User: A tyrosine lying near a run of three glycines marks this site on a YHS domain-containing protein from Acinetobacter. The binder is a nanobody, and both chains are numbered sequentially, without an antibody numbering scheme.

Target: MKKILLILTCISISHFANAKTQNYILANGGGVDDNGLLLKNTQGKTIYAYCNQKCGPWFDHDEETGGQILKKQYIEKKVQADIQFEKNADRVAGPSADESFYFIKQIKFIE

Starting binder: QVQLQESGGGLVQAGGSLRLSCTASGRTFFLYTMGWFRQAPGKDREFVAAIGIDGVTTDNAGSVKGRFTISRDNAKNTVYLQMNSLKPEDTAVYYCAATRKGLTRLASDYGYWGQGTQVTVSS

Predicted starting complex, target first:
């Protein structure tokens, strides 16, 4: 009985730690070589997460940086996103494969 | 077209703390690597700290590691330098700088600079 409960507790903790879409406000976005989104959580803290090929056609060319910038129509829109802190593994050019960043795993507009 | 303005400098006793702020103009602040440099009288400008666009990846000069912390708040277009356990040798003009390159210690890689703020640490 106690051994079965311990096994279930470990599995439950692991599954809870791996799950989650959360609500964010899309505060900004863009990049030069690799795009990302500036996501604002319910406490007003922002997190920059790389698109990881999960973003749509949400960007304009930005002549100041030579890269892309989030279209103004998407600023302050509500999104539901799963973001994970993971090793780069050569996804973003420049940083080593062993550096870690936030990556978008899933994202959709709520409205 | 990024314009940078430092604040928070002043006179502080050795062992004290001070927090510098640097506010940026424009809507592209979040795409810049931000750095702090300092220059003491009669010395070359030296690297202090840098923070990447992810807000997580940082680099600190050895002379300030463990005492100074760089951070950024992209909602306020602001980068900070928290300076703890200050020493007389930390006395300098502190400059905020921005670059579109990745993390770099080279002042020549930074294209935008603030006017500087004086920090004086008395013994």
């Amino acid at each position: 009985m106690k051994k079965i409960l311990l096994i279930l507790t470990c599995i439950s903790i692991s599954h809870f730690a791996n799950a989650k879409t959360q609500n964010y406000i899309l505060a900004n976005g863009g990049g030069v070589d690799d795009n990302g989104l500036l996501l604002k959580n319910t406490q007003g803290k922002t997190i920059y997460a790389y698109c990881n090929q999960k973003c749509g056609p949400w960007f304009d060319h930005d002549e100041e940086t030579g890269g892309q910038i989030l279209k103004k129509q998407y600023i302050e829109k509500k999104v539901q996103a799963d973001i994970q802190f993971e090793k780069n593994a050569d996804r973003v050019a420049g940083p080593s494969a062993d550096e870690s960043f936030y990556f978008i795993k899933q994202i959709k507009f709520i409205e | 077209q990024v314009q940078l303005q430092e604040s928070g400098g002043g006179l502080v006793q050795a062992g004290g703390s001070l927090r510098l702020s640097c506010t940026a103009s424009g809507r592209t602040f979040f795409l810049y690597t931000m750095g702090w440099f300092r220059q003491a009288p009669g010395k070359d400008r030296e690297f202090v700290a840098a923070i990447g666009i992810d807000g997580v990846t940082t680099d600190n000069a050895g002379s300030v590691k463990g005492r100074f912390t760089i951070s950024r708040d992209n909602a306020k277009n602001t980068v900070y330098l928290q300076m703890n356990s200050l020493k007389p040798e930390d006395t300098a003009v502190y400059y905020c700088a921005a670059t579109r390159k990745g993390l770099t210690r080279l002042a020549s890689d930074y294209g935008y600079w603030g006017q500087g703020t004086q920090v004086t640490v008395s013994s």

How do they meet?

Advisor: Every structure and binding change here is a computational prediction, not an observation. In CDR1, binder F30 lies against that tyrosine, target Y48, while L31 covers target G30 and G31. CDR2 reaches target Y48, F85 and F101, and CDR3 meets target T65. Each design is compared with the reference, the best so far.

User: Explain what F30L+L31W does to binding.

Advisor: It is predicted to impair binding. Binder F30 rests on target N28, G29, Y48 and I69, with L31 on the glycines alongside. The variant has no reliable pose, so either mutation could be responsible.

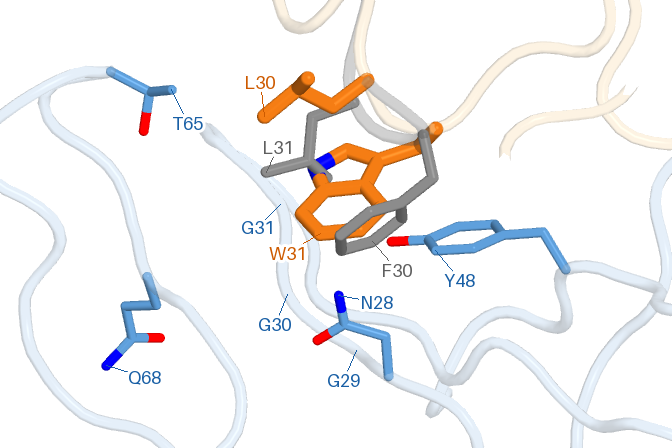
F30L+L31W near target G29, G30, G31 and Y48, with old side chains gray, new ones orange and target residues blue. In every panel, a dashed line is a polar contact in that particular model; the text follows the consensus of the predictions, so the two can differ.

User: Up, down or flat after I53A+T57I, both in CDR2?

Advisor: Down, as modelled. Binder I53 leans on target Y48, and T57 grazes target E99 and F101. Alanine may be too short to cover the tyrosine, but the new placement is uncertain.

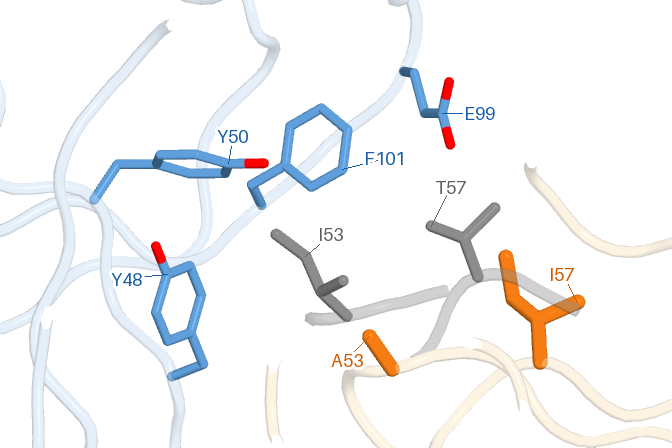
I53A+T57I beside target Y48, Y50, E99 and F101.

User: Is F30Y predicted to bind less well than the reference?

Advisor: Yes, the predicted binding is weaker. No trustworthy pose emerges. The added hydroxyl may lack room or a hydrogen-bond partner where the ring meets target G29 and Y48.

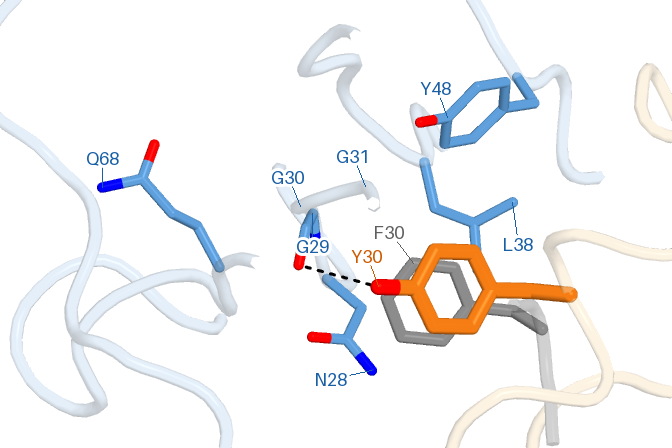
F30Y among target N28, G29, L38 and Y48.

User: True or false: R27M+F30H is predicted to bind less well than the reference.

Advisor: True, by prediction. Binder R27 makes a backbone hydrogen bond with target N28 and touches target I69. The pair removes a positive charge and makes the ring at 30 more polar, but an unsettled pose leaves the cause open.

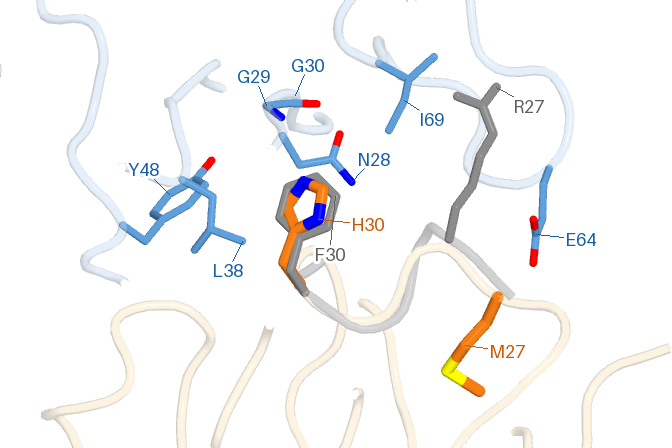
R27M+F30H, laid onto the reference pose, near target N28, Y48 and I69.

User: What does Y32D+D54L do?

Advisor: It impairs predicted binding. Binder Y32 brushes target E64 and T65, and D54 sits against target F101. An aspartate near E64 could be repelled, though the model cannot place this variant dependably.

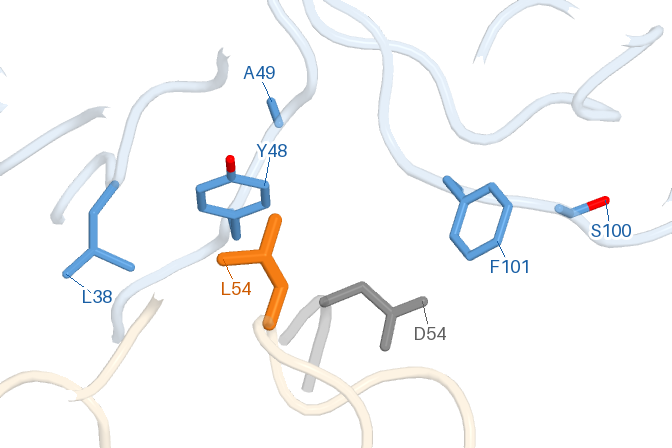
D54L, laid onto the reference pose, near target Y48, S100 and F101.

User: Up, down or flat after F30N+R100S?

Advisor: Predicted down. Asparagine offers less nonpolar surface to target Y48 than F30 does, and serine probably cannot replace binder R100's hydrogen bond to the target T65 backbone. The new contacts are too uncertain to read.

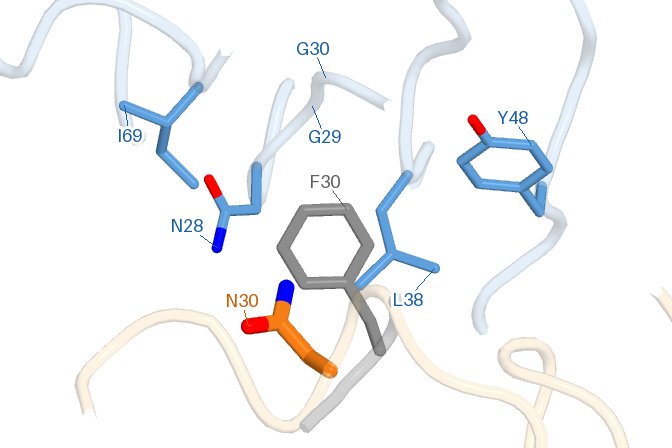
F30N near target G29, Y48 and I69.

User: Is D54N expected to bind less well?

Advisor: No, far better binding is expected. Binder N54 keeps the contact with target F101, adds target F85 and hydrogen-bonds to the target S100 backbone. Binder F30, L31 and I53 also gain contacts. A neutral amide probably costs less to bury beside aromatic rings than a carboxylate, and it can donate hydrogen bonds. This becomes the reference.

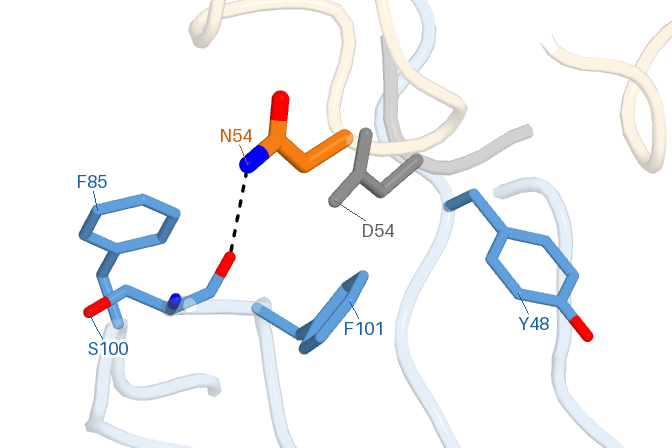
D54N among target Y48, F85, S100 and F101.

User: True or false: T28S+K101R weakens predicted binding.

Advisor: False; it is modelled to bind about as well. Binder position 28 trades contact with target T65 for a hydrogen bond to target D62, with which binder R27 gains a salt bridge. Neither residue at binder 101 engages the target consistently. The reference stays.

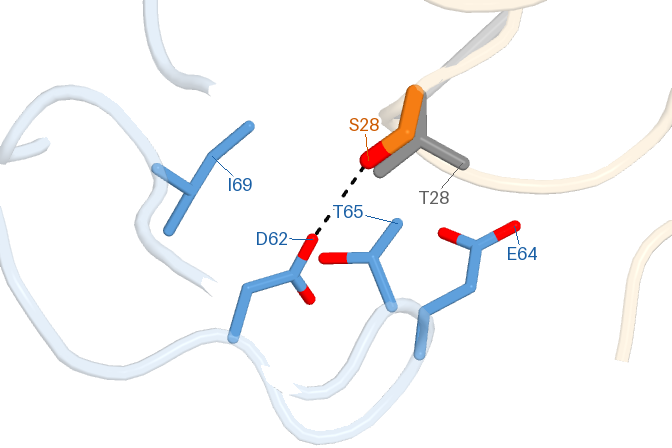
T28S near target D62, E64 and T65.

User: Explain the effect of T28N.

Advisor: Predicted binding is essentially unchanged. Binder N28 still touches target T65 and adds hydrogen bonds to target D62 and E64, while binder L31 loses target G30. The new bonds may merely replace bonds to water. The mutation is not kept.

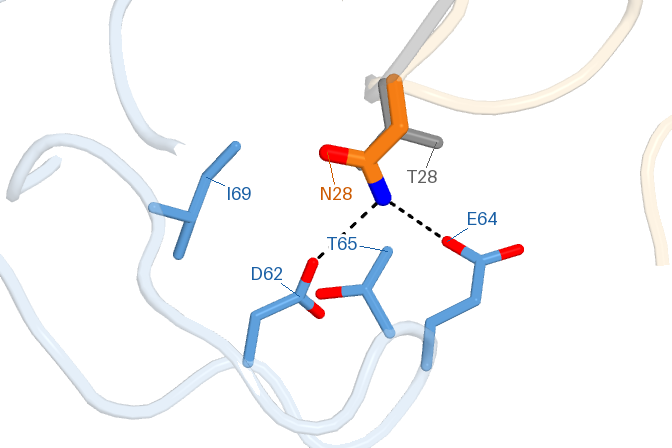
T28N beside target D62, E64 and T65.

User: Up, down or flat after F30T+R100I?

Advisor: Down, in the prediction. Binder T30 only skims the patch around target Y48 that F30 fills, and position 100 moves from target V32 to T65. Binder L31 gains other partners, but loses Y48. Threonine may be too short, though both mutations could contribute.

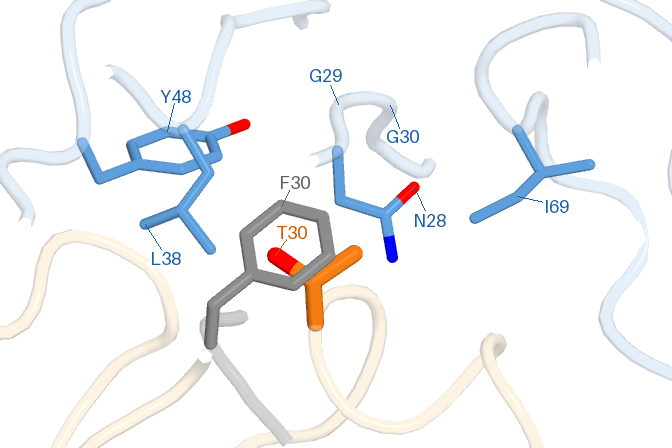
F30T near target G29, L38, Y48 and I69.

User: Would one anticipate a drop in predicted binding with T28N+F30L?

Advisor: No, it is predicted to bind better. Binder L30 keeps target N28, G29 and Y48 but releases L38 and I69. Binder N28 hydrogen-bonds to target D62 and E64, L31 gains target D62 and T65, and V2 gains a backbone hydrogen bond with target E64. Since T28N alone is neutral, leucine seems to matter, perhaps by letting CDR1 settle toward the acidic residues. Both mutations join the reference.

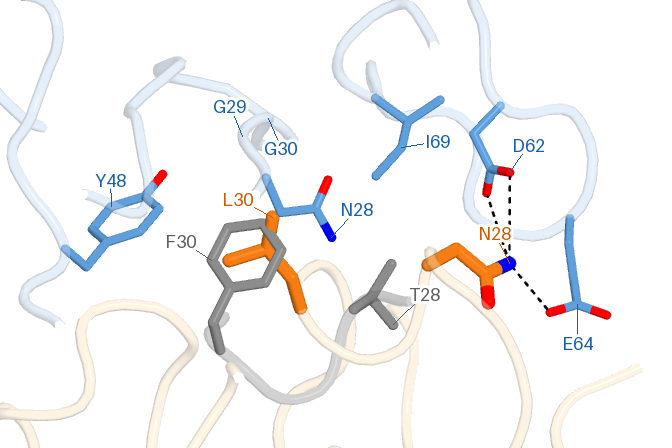
T28N+F30L near target G29, Y48, D62 and E64.

User: True or false: R27L+Y32W is modelled to bind less well.

Advisor: True, and the predicted loss is large. In this reference, binder R27 hydrogen-bonds with target N28 and the target L70 backbone, whereas L27 holds no lasting contact. Binder W32 hardly reaches target E64, to which Y32 hydrogen-bonds. Binder Q1 and V2 also lose their bonds to E64.

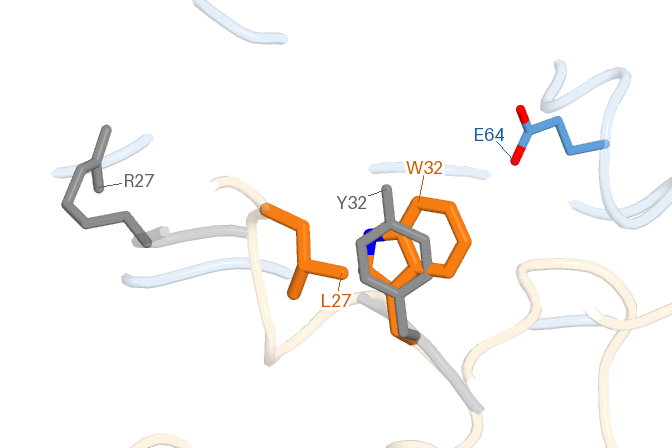
R27L+Y32W near target E64, with the old binder laid onto the new pose.

User: What does R27K+Y32W do?

Advisor: It greatly impairs modelled binding. Binder K27 keeps the charge but loses arginine's contacts, suggesting that charge alone cannot replace the guanidinium group. Binder W32 lies against target E64 and T65 without the hydrogen bond. Both designs that replace R27 here also carry Y32W, so tryptophan could explain either loss.

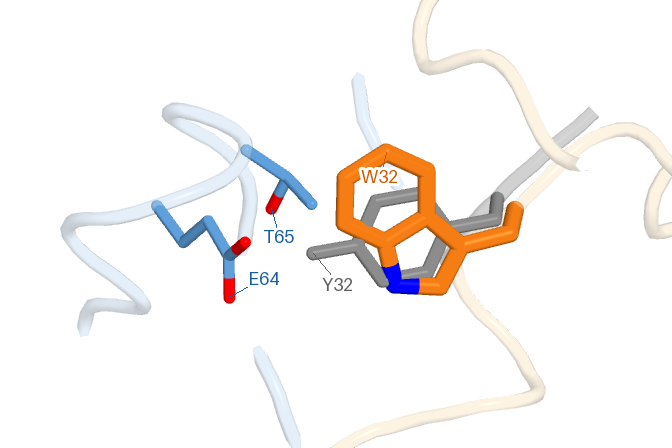
Y32W beside target E64 and T65.

User: Up, down or flat after T104S?

Advisor: Flat, as computed. This CDR3 position has no persistent target contact with either side chain, so the missing methyl probably goes unnoticed. The reference stays.

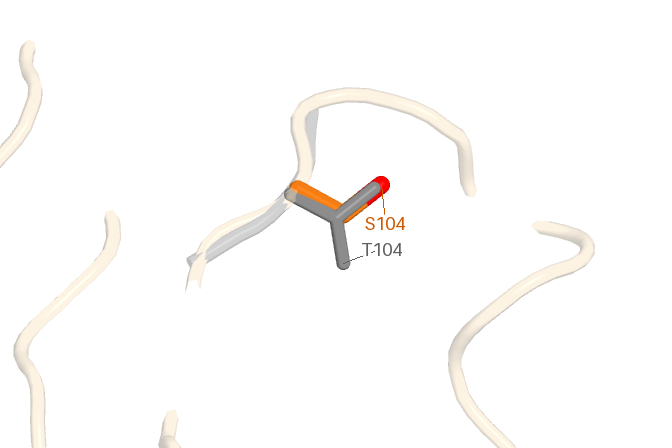
T104S, with no target residue close enough to draw.

User: Is N28S+L30F expected to bind less well?

Advisor: Yes, it is expected to bind less well. Binder F30 regains target L38 and I69, but S28 bonds only to target D62. Binder Q1 and V2 lose target E64, and L31 loses target D62. The wider coverage at 30 apparently fails to repay those losses.

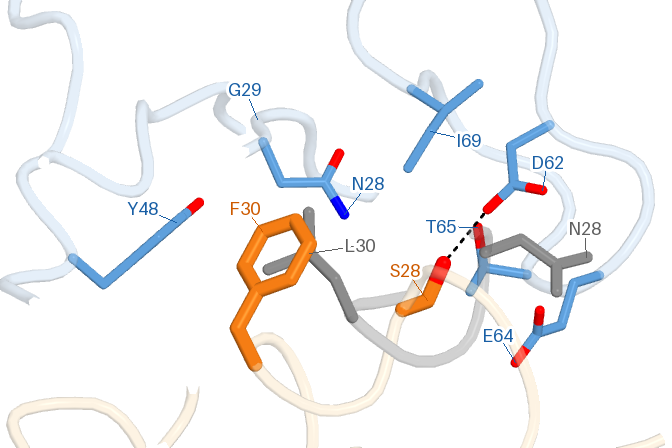
N28S+L30F near target Y48, D62, E64 and I69.

User: True or false: L31Y+V56L weakens computed binding.

Advisor: True, by a large predicted margin. Binder L31 nestles among target G30, G31, D62, T65, Q68 and I69, while V56 meets target F101. Tyrosine may crowd that niche, but with no credible pose, V56L cannot be excluded.

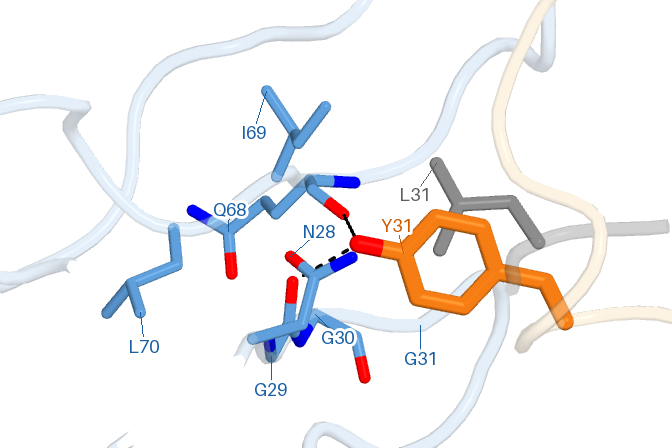
L31Y near target G30, G31, Q68 and I69.

User: Explain what L30F+Y112G does.

Advisor: It impairs predicted binding. Binder F30 again reaches target L38 and I69, while binder N28 and L31 lose their packing against target D62. Glycine also removes the light touch of CDR3's Y112 on target E64. Both L30F designs loosen the fit at D62, which hints that the ring shifts CDR1, though neither isolates it.

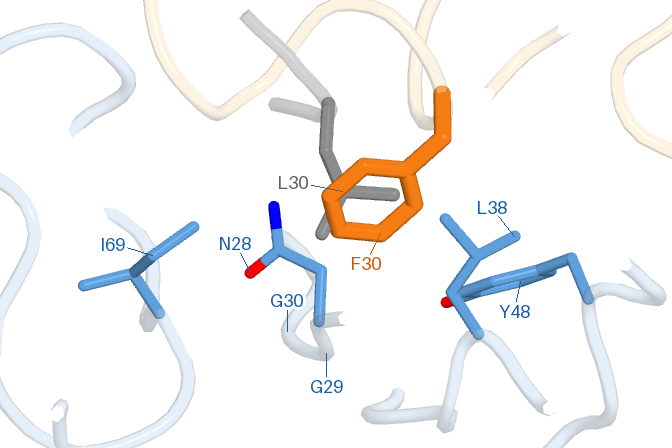
L30F among target G29, L38, Y48 and I69.

User: Up, down or flat after Y32F+T57S?

Advisor: Up, the model predicts. Binder F32 stays against target E64 and T65 without tyrosine's hydrogen bond, and binder Y112 now touches and hydrogen-bonds to E64, although Q1 loses its bond there. Binder S57, like threonine, only grazes target E99 and F101. Removing the hydroxyl may free E64 for Y112, but neither mutation is tested alone. Both enter the reference.

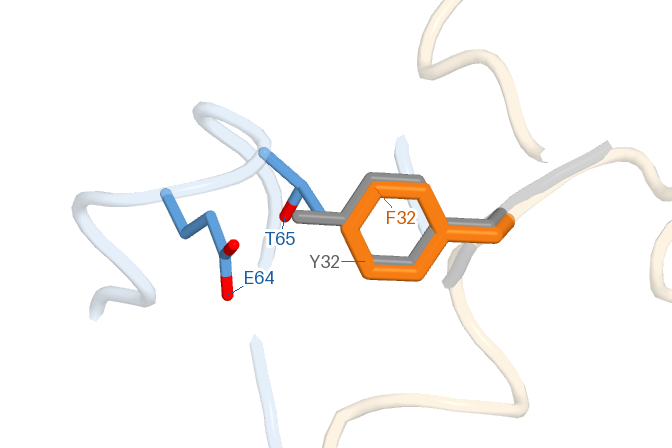
Y32F against target E64 and T65.

User: Would one anticipate a drop in predicted binding with L31H+N54I?

Advisor: Yes, it is predicted to bind far less well. Binder H31 gains hydrogen bonds to target T65 and the Q68 backbone, but leaves target G30 and I69. Binder I54 keeps target Y48 and F101, yet loses the hydrogen bond that N54 now makes to target Y50. Binder R27 also approaches the like-charged target K72. Burying histidine and losing the amide are both plausible costs.

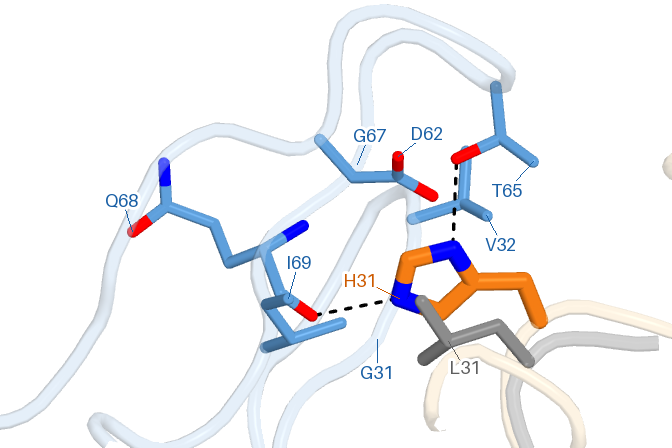
L31H among target G31, D62, T65 and Q68.

User: Which design comes out best overall?

Advisor: The one carrying T28N+F30L+Y32F+D54N+T57S, with a confidently modelled interface and far better predicted binding than the start.

Final binder: QVQLQESGGGLVQAGGSLRLSCTASGRNFLLFTMGWFRQAPGKDREFVAAIGINGVSTDNAGSVKGRFTISRDNAKNTVYLQMNSLKPEDTAVYYCAATRKGLTRLASDYGYWGQGTQVTVSS

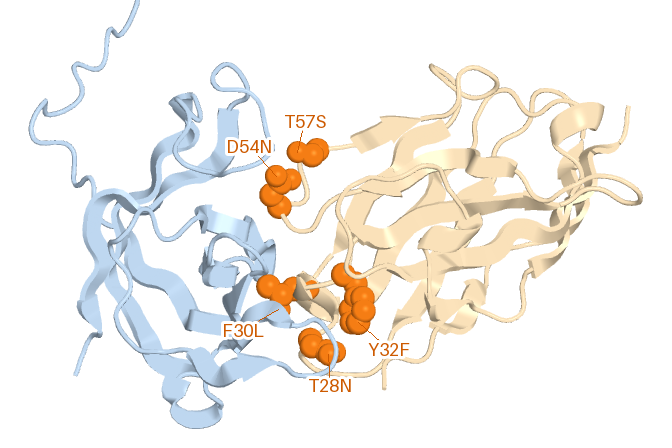
The final complex, with the target pale blue, the binder pale orange and side chains that differ from the start as orange spheres.

User: What does this target want from a binder?

Advisor: The predictions favor a neutral amide at binder 54, beside target Y48, Y50 and F101. That is the clearest gain from a single mutation, and nonpolar I53 and V56 flank it.

In CDR1, they favor leucines at 30 and 31, covering target Y48 and the glycine run, together with asparagine at 28 to bond with target D62 and E64. Binder F32 lies against target E64 and T65, Y112 and R100 hydrogen-bond to E64, and R27 reaches the target L70 backbone.

They disfavor polar side chains at binder 30, bulky rings or histidine at 31, tryptophan or aspartate at 32, and replacing R27 or R100, though most of that evidence comes from paired mutations. Conservative changes at binder 101 and 104 make little predicted difference, and extra hydrogen bonds alone do not ensure a better design.